Designing a nanobody against a Pseudomonas cupin domain-containing protein

A surface that mixes charged and nonpolar side chains poses two chemical problems at once. Charged groups give up water when buried and need polar partners in return, while nonpolar groups need a cover that fits their shape. The site on this Pseudomonas cupin domain-containing protein was of that kind, with carboxylates and a lysine lying among aromatic rings and prolines.

Target: MSIGQVESLDIVHVADHGIPNEEHIAIFVEQNCNLADFLLIIGLTGLEGQTTPVKDHMLWFGYEHVNEGDWIIVYTAAGSTRIQPAPDELKAPPGARVISIHWGKDHTIFQNRSLAPMIVEIGAIGLSAPPEPKFQGVSQKEKQPRLF

Starting nanobody: QVQLQESGGGTVQPGGSLKLSCSAAPEIASRIHSMGWFRQAPGQEREFVAGIHMEKGRTYYADSVKGRFTISRDNAMNAVYLQMNSVKAEDTAVYYCAAAVPYIVVRYEEAYDYWGQGTQVTVSS

The two are predicted to dock like this:
């Protein structure tokens, strides 16, 4: 498997593991990018250090251009997005921000220390149109399984 | 002022190897989250070479050295290293170690809190 490393975003740590409303993932922006190109997922870390994705845990960040020196703080709980200037103590480039976003889960995740966040950079997306809704009635010909 | 100490500079032939070391004084070592190497050739501005975040060891390189140089850390020794392989004449410069208390953009020279005095690397036949 030849999967490259994500260069523009760095998961620095998970903090406040298992503490409601405080549990969060700290992500540092090393290179300018758009968050729309990334997904945040959860992986399960095995005894040999390998990490495999677990189902049903995906966050798309949405559209937001971010610059080197920005921080993205992802709270696992519900809440509102907040954008604030980076504190001077972070020694960030001028105009850097701390962007707090909320995944919206109804319980904490990272009290299980085998779980780890993963960032996936999207290389391509395939789409299909949803089916047309004109099959809402009961048509037995159209609802029977096709044997071929 | 002498809170970072470089060593390992010297003369090396083209295509050869050299390893630079940088030790952080104990007074600052536990607070340092980012370290990097910069270099300055005569008549040129100081430029980024490589950087590292100390906790997880994530590394970054200037395009001109990528694939040839490796930055690494030894948290027990409060040190970082620059392994220089396949060196070229244009690698001749004074190499500076730098360290920052916060987690910073490692190529951003102005964000570093501490600087070493520099060690000369000369690539010649």
């Amino acid at each position: 498997m030849s999967i490259g490393q994500v260069e523009s975003l760095d998961i620095v740590h998970v903090a406040d593991h298992g503490i409601p409303n405080e549990e969060h993932i700290a992500i540092f922006v090393e290179q300018n990018c758009n968050l729309a190109d990334f997904l945040l997922i959860i992986g399960l870390t095995g005894l040999e250090g390998q990490t495999t994705p677990v189902k049903d845990h995906m966050l798309w960040f949405g559209y937001e251009h971010v610059n080197e020196g920005d921080w993205i703080i992802v709270y696992t709980a519900a809440g509102s997005t907040r954008i604030q200037p980076a504190p001077d103590e972070l020694k960030a480039p001028p105009g850097a921000r701390v962007i707090s976003i909320h995944w919206g889960k109804d319980h904490t995740i990272f009290q299980n220390r085998s779980l780890a966040p993963m960032i996936v950079e999207i290389g391509a997306i395939g789409l299909s149109a949803p089916p047309e809704p004109k099959f809402q009635g009961v048509s037995q010909k159209e609802k029977q399984p096709r044997l071929f | 002022q002498v809170q970072l100490q470089e060593s390992g500079g010297g003369t090396v032939q083209p295509g050869g190897s050299l390893k630079l070391s940088c030790s952080a004084a104990p007074e600052i070592a536990s607070r340092i989250h980012s370290m990097g190497w910069f270099r300055q050739a005569p008549g040129q501005e100081r430029e980024f070479v490589a950087g590292i975040h100390m906790e997880k060891g994530r590394t970054y390189y200037a395009d001109s050295v990528k694939g040839r140089f490796t930055i690494s850390r030894d948290n027990a020794m409060n040190a970082v290293y620059l392994q220089m392989n396949s060196v070229k004449a244009e690698d001749t410069a004074v190499y500076y170690c730098a360290a920052a208390v916060p987690y910073i953009v490692v190529r951003y020279e102005e964000a570093y809190d501490y600087w070493g005095q520099g060690t000369q690397v000369t690539v010649s036949s």

Residues are numbered sequentially along each chain, without an antibody numbering scheme. All structures and effects on binding described here were computed, and none was measured. Each mutant was built from the current lead, the best design up to that point, and compared with it.

1. Y60E scored about level with the starting design. In the binder's CDR2, Tyr60 had rested against the target's Glu30, whereas glutamate made no lasting contact. Binder Arg58 now packed against Glu30, and binder Ala111 against the target's Lys91, which may have offset the loss. The replacement was not kept.

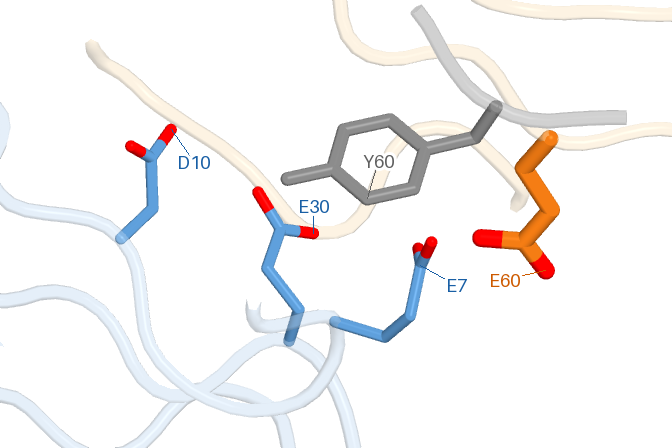
Y60E near target Glu7, Asp10 and Glu30, with the old side chain gray, the new one orange and target residues blue. Throughout, dashed lines are the polar contacts of just the one model drawn; a bond that most other predictions lack is treated as absent in the text.

2. R107I scored far below the current lead. Arg107, in CDR3, had formed a salt bridge with the target's Glu68, and the mutant had no reliable bound structure. Isoleucine offers neither charge nor a hydrogen bond, so it probably left that carboxylate without a partner.

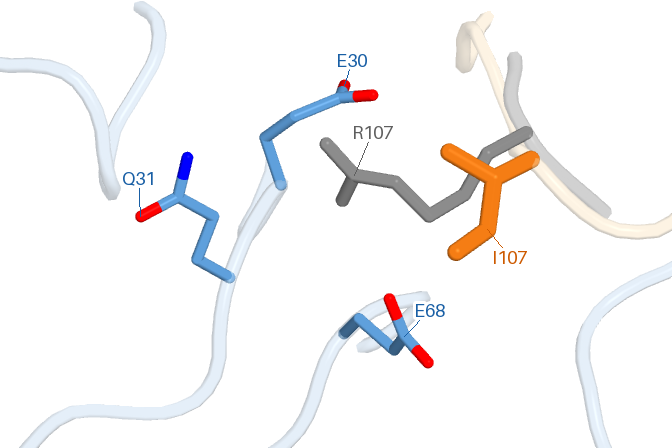
R107I overlaid on the earlier pose, with target Glu30, Gln31 and Glu68.

3. With Y103G, the nanobody was much less likely to bind, by the model, and could not be placed with confidence. Tyr103, in CDR3, had hydrogen-bonded to the target's Asp10 while packing against Val12, Phe28 and Trp71. Tyrosine suits such a spot because it joins a nonpolar ring to a polar tip, and glycine supplies neither.

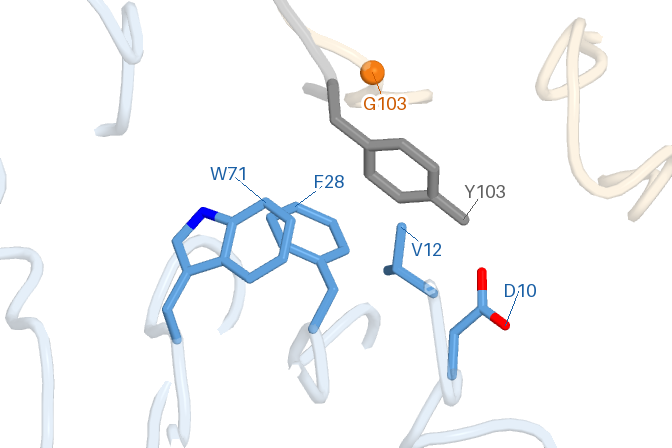
Y103G overlaid on the earlier pose, with target Asp10, Val12, Phe28 and Trp71.

4. V106L, Y108P and D113E together scored far below the current lead, leaving the binding mode uncertain. These CDR3 positions had provided a backbone hydrogen bond to the target's Glu30, a ring against Ala92 and Pro93, and a salt bridge to Lys91, respectively. Proline may have distorted the loop, but the three effects could not be separated.

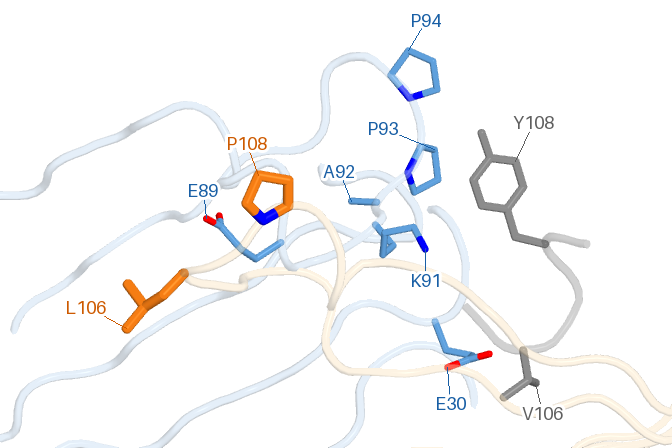
Y108P and V106L overlaid on the earlier pose, with target Glu30, Glu89 and Lys91 to Pro94.

5. Combining K56P, Y103F and I104F made binding far less likely, by the model. Binder Lys56 had hydrogen-bonded to the backbone of the target's Ile11 and Val12, which proline's side chain cannot do. Phenylalanine at 103 lacked the hydroxyl for Asp10, and at 104 it added bulk where isoleucine had only grazed the target. No dependable pose emerged, and any of these could have been responsible.

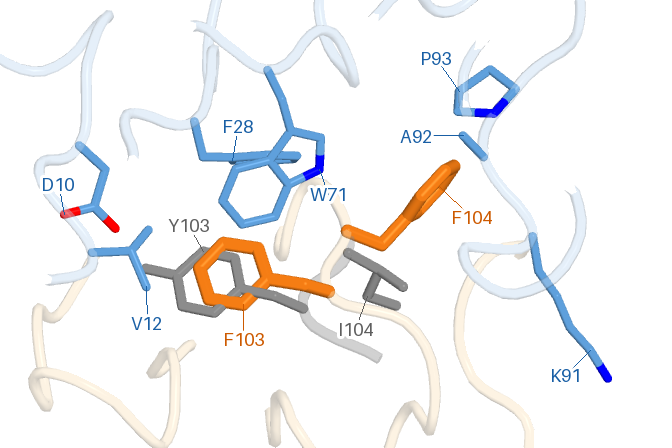
Y103F and I104F with target Asp10, Val12, Phe28, Trp71 and Lys91 to Pro93.

6. The mutant carrying Y103W, R107V and Y108M also scored far below the current lead, with no trustworthy complex. Valine could not pair with the target's Glu68, much like isoleucine in mutant 2. That alone might have sufficed, so little could be concluded about the larger ring at 103 or the flexible methionine at 108.

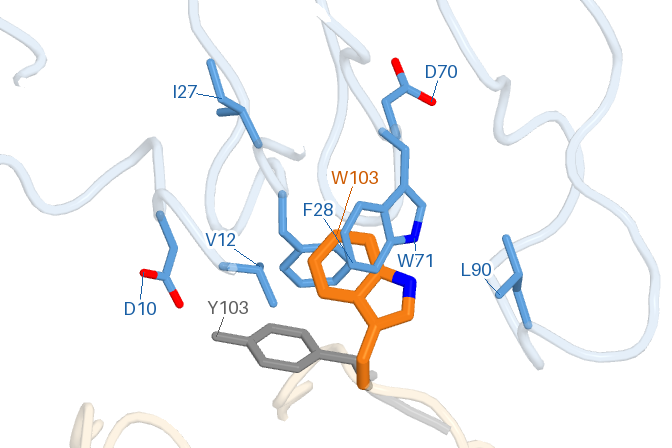
Y103W overlaid on the earlier pose, with target residues including Asp10, Val12, Phe28 and Trp71.

7. P102A left the score essentially unchanged. Pro102, in CDR3, had packed against the target's Leu90 and Lys91, while the smaller alanine only brushed Glu89 and Leu90. The proline's contacts therefore seemed to contribute little. The starting design remained the current lead.

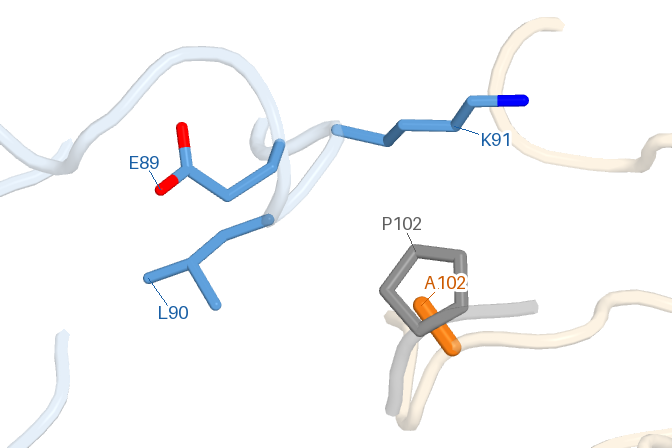
P102A beside target Glu89, Leu90 and Lys91.

8. Y103F with Y108I was far less likely to bind, by the model, which found no convincing pose. The first replacement removed the hydroxyl that had reached the target's Asp10, and the second exchanged the flat ring on Ala92 and Pro93 for a branched chain. Both were hydrophobic, so hydrophobicity alone appeared insufficient at one position or both.

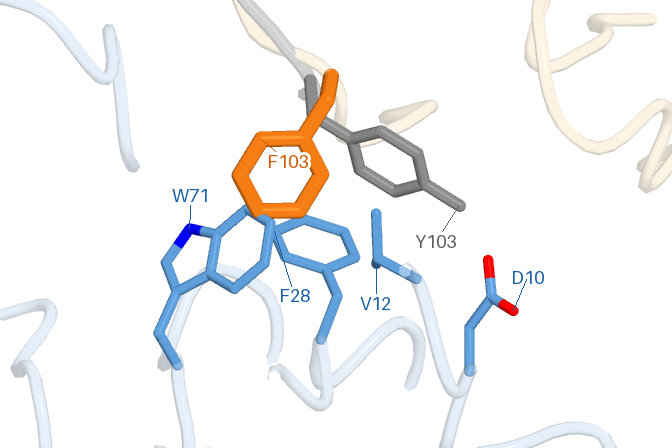
Y103F overlaid on the earlier pose, with target Asp10, Val12, Phe28 and Trp71.

9. Y60H, R107H and Y108L together scored above the current lead. His60 kept the packing on the target's Glu30 and added a hydrogen bond to it. His107 hydrogen-bonded to Glu68 in place of the salt bridge, suggesting that a polar partner could serve there without arginine's charge. Leu108 packed on Pro93 but no longer on Ala92, and binder Arg58 gained a hydrogen bond to the backbone of Glu7. No single replacement could be credited, and all three passed into the new lead.

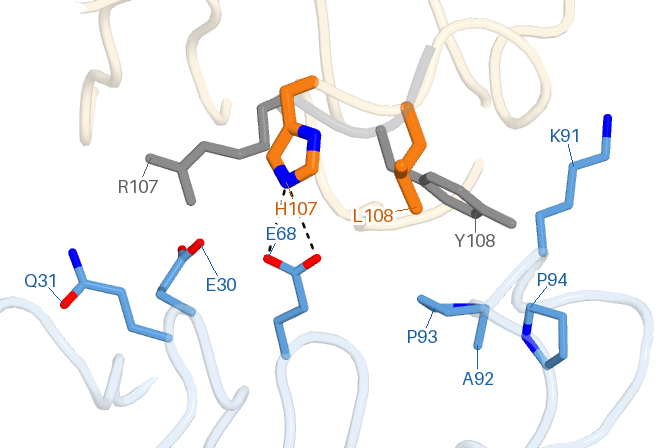
Y108L and R107H with target Glu30, Gln31, Glu68 and Lys91 to Pro94.

10. K56H, R58Q and I104L gave a mutant that scored far below the current lead and had no well-defined placement. In CDR2, Lys56 had bonded to the backbone of the target's Ile11, and Arg58 to that of Val6 and Glu7 while forming a salt bridge with Asp10. Losing two long, positive side chains beside an acidic stretch was a plausible cause, though the change at the lightly engaged Ile104 could not be excluded.

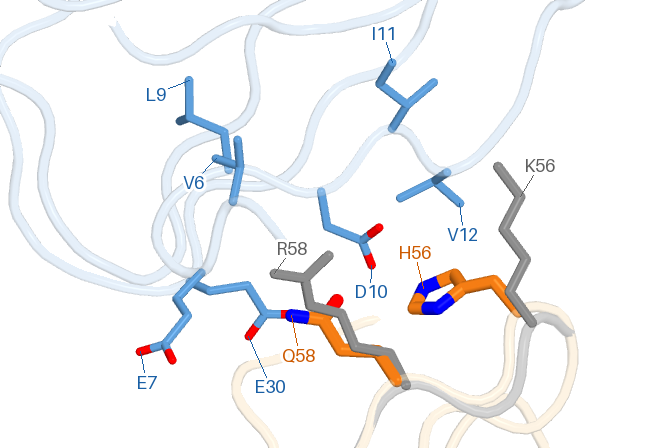
R58Q and K56H overlaid on the earlier pose, with target Val6, Glu7, Leu9 to Val12 and Glu30.

11. By the model, R58Y with Y103D made binding much less likely, and the pose became unreliable. The pair removed both the salt bridge and the hydrogen bond to the target's Asp10. Aspartate at 103 would also bring a like charge near Asp10 and cover Val12, Phe28 and Trp71 poorly.

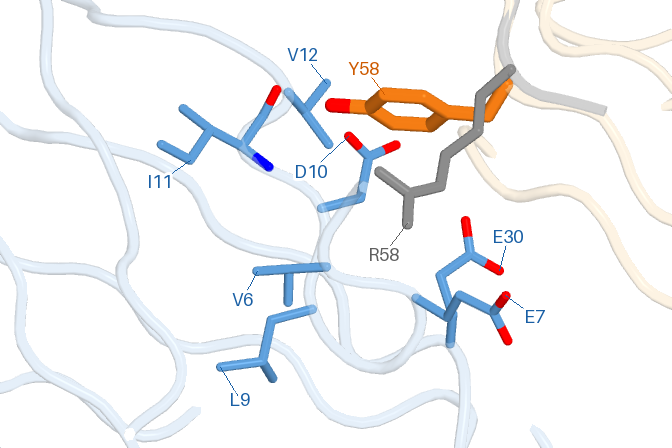
R58Y overlaid on the earlier pose, with target Val6, Glu7, Leu9 to Val12 and Glu30.

12. H53R with L108Y scored above the current lead. In CDR2, Arg53 turned a hydrogen bond to the target's Glu30 into a salt bridge. The restored Tyr108 lay across Ala92, Pro93 and Pro94, where leucine had reached only Pro93; aromatic rings generally stack well on proline. Binder Lys56 gained a salt bridge to Asp10, and Arg58 gained one to Glu30 while shifting its packing there from Asp10. Binder Pro102 and Val105 lost their packing on Leu90 and Phe28, respectively. Both replacements were carried forward, their separate contributions unknown.

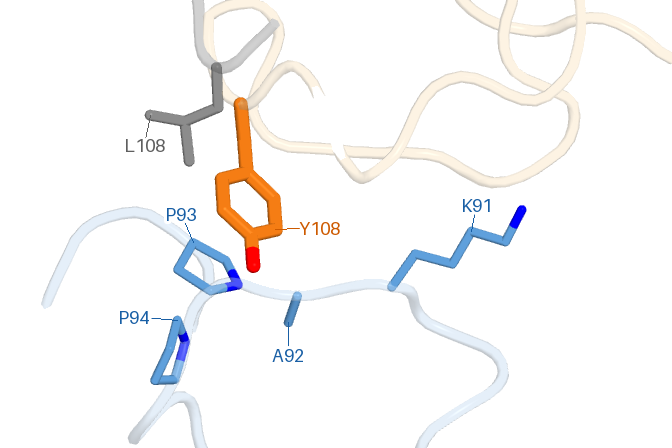
L108Y against target Lys91, Ala92, Pro93 and Pro94.

13. K56Y scored below the current lead. Lys56 had made a salt bridge with the target's Asp10 and a hydrogen bond to the Ile11 backbone, but tyrosine merely skimmed Val12. Elsewhere, binder Pro102 regained Leu90 and His107 lost its packing on Glu68. The position appeared to favor a flexible cation over a neutral ring.

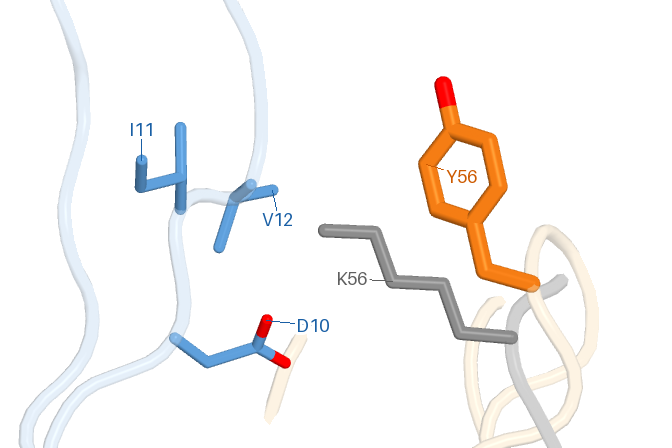
K56Y beside target Asp10, Ile11 and Val12.

14. Y103E with Y108H fell far below the current lead in score, and no credible complex was obtained. Glutamate would place a negative charge by the target's Asp10 and its nonpolar neighbors, while histidine offered a smaller, more polar cover for Ala92 to Pro94. Either could have hurt, although the result agreed with every earlier loss of Tyr103.

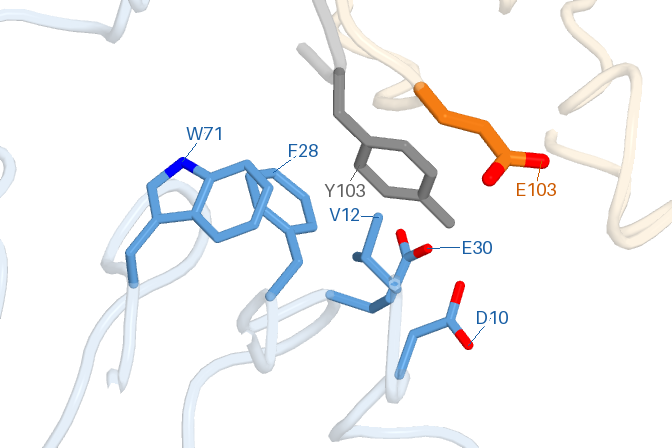
Y103E overlaid on the earlier pose, with target Asp10, Val12, Phe28, Glu30 and Trp71.

15. H60Y made the nanobody more likely to bind, by the model. The restored tyrosine kept a hydrogen bond to the target's Glu30 and added packing against it, although binder Arg58 lost its Glu30 salt bridge and its bond to the Val6 backbone. The larger ring may have fitted better here, but since glutamate had cost nothing in mutant 1, the benefit probably depended on the surrounding residues. The replacement was kept.

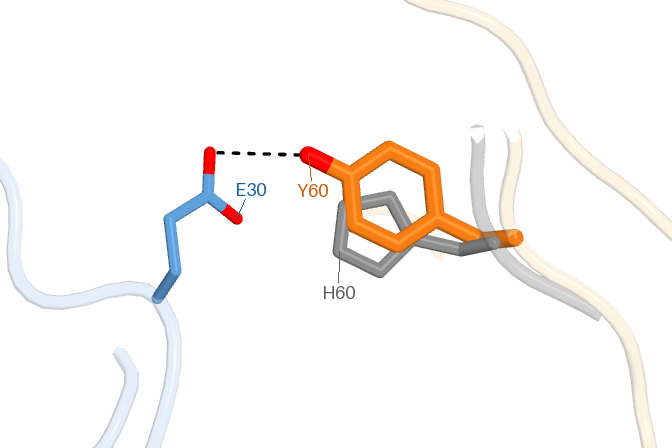
H60Y beside target Glu30.

Mutant 15 was the best design overall, scoring far above the start with a confidently predicted interface. Because positions 60 and 108 had returned to tyrosine, it differed from the start only by H53R and R107H.

Final nanobody: QVQLQESGGGTVQPGGSLKLSCSAAPEIASRIHSMGWFRQAPGQEREFVAGIRMEKGRTYYADSVKGRFTISRDNAMNAVYLQMNSVKAEDTAVYYCAAAVPYIVVHYEEAYDYWGQGTQVTVSS

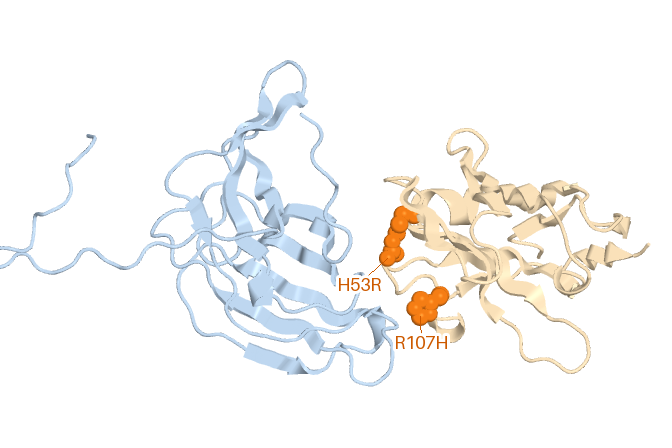
The final complex, with the target pale blue, the binder pale orange and side chains that differ from the start as orange spheres.

The predictions favored a binder that gave each of the target's carboxylates a positive or hydrogen-bonding partner: Lys56 and Tyr103 for Asp10, Arg53 and Tyr60 for Glu30, and His107 for Glu68. Arg58 added a bond to the target's backbone, and Asp113 paired with its Lys91. For the nonpolar patches, the predictions favored Tyr103 over Val12, Phe28 and Trp71, and Tyr108 along Ala92 to Pro94, with Val105 also resting on Pro93.

Positions 60 and 102 tolerated some change. Every mutant that lost Tyr103 scored far lower, although only glycine was tested alone. The other changes to avoid, by the model, were an aliphatic side chain at 107 and the loss of lysine at 56 and, less certainly, of arginine at 58.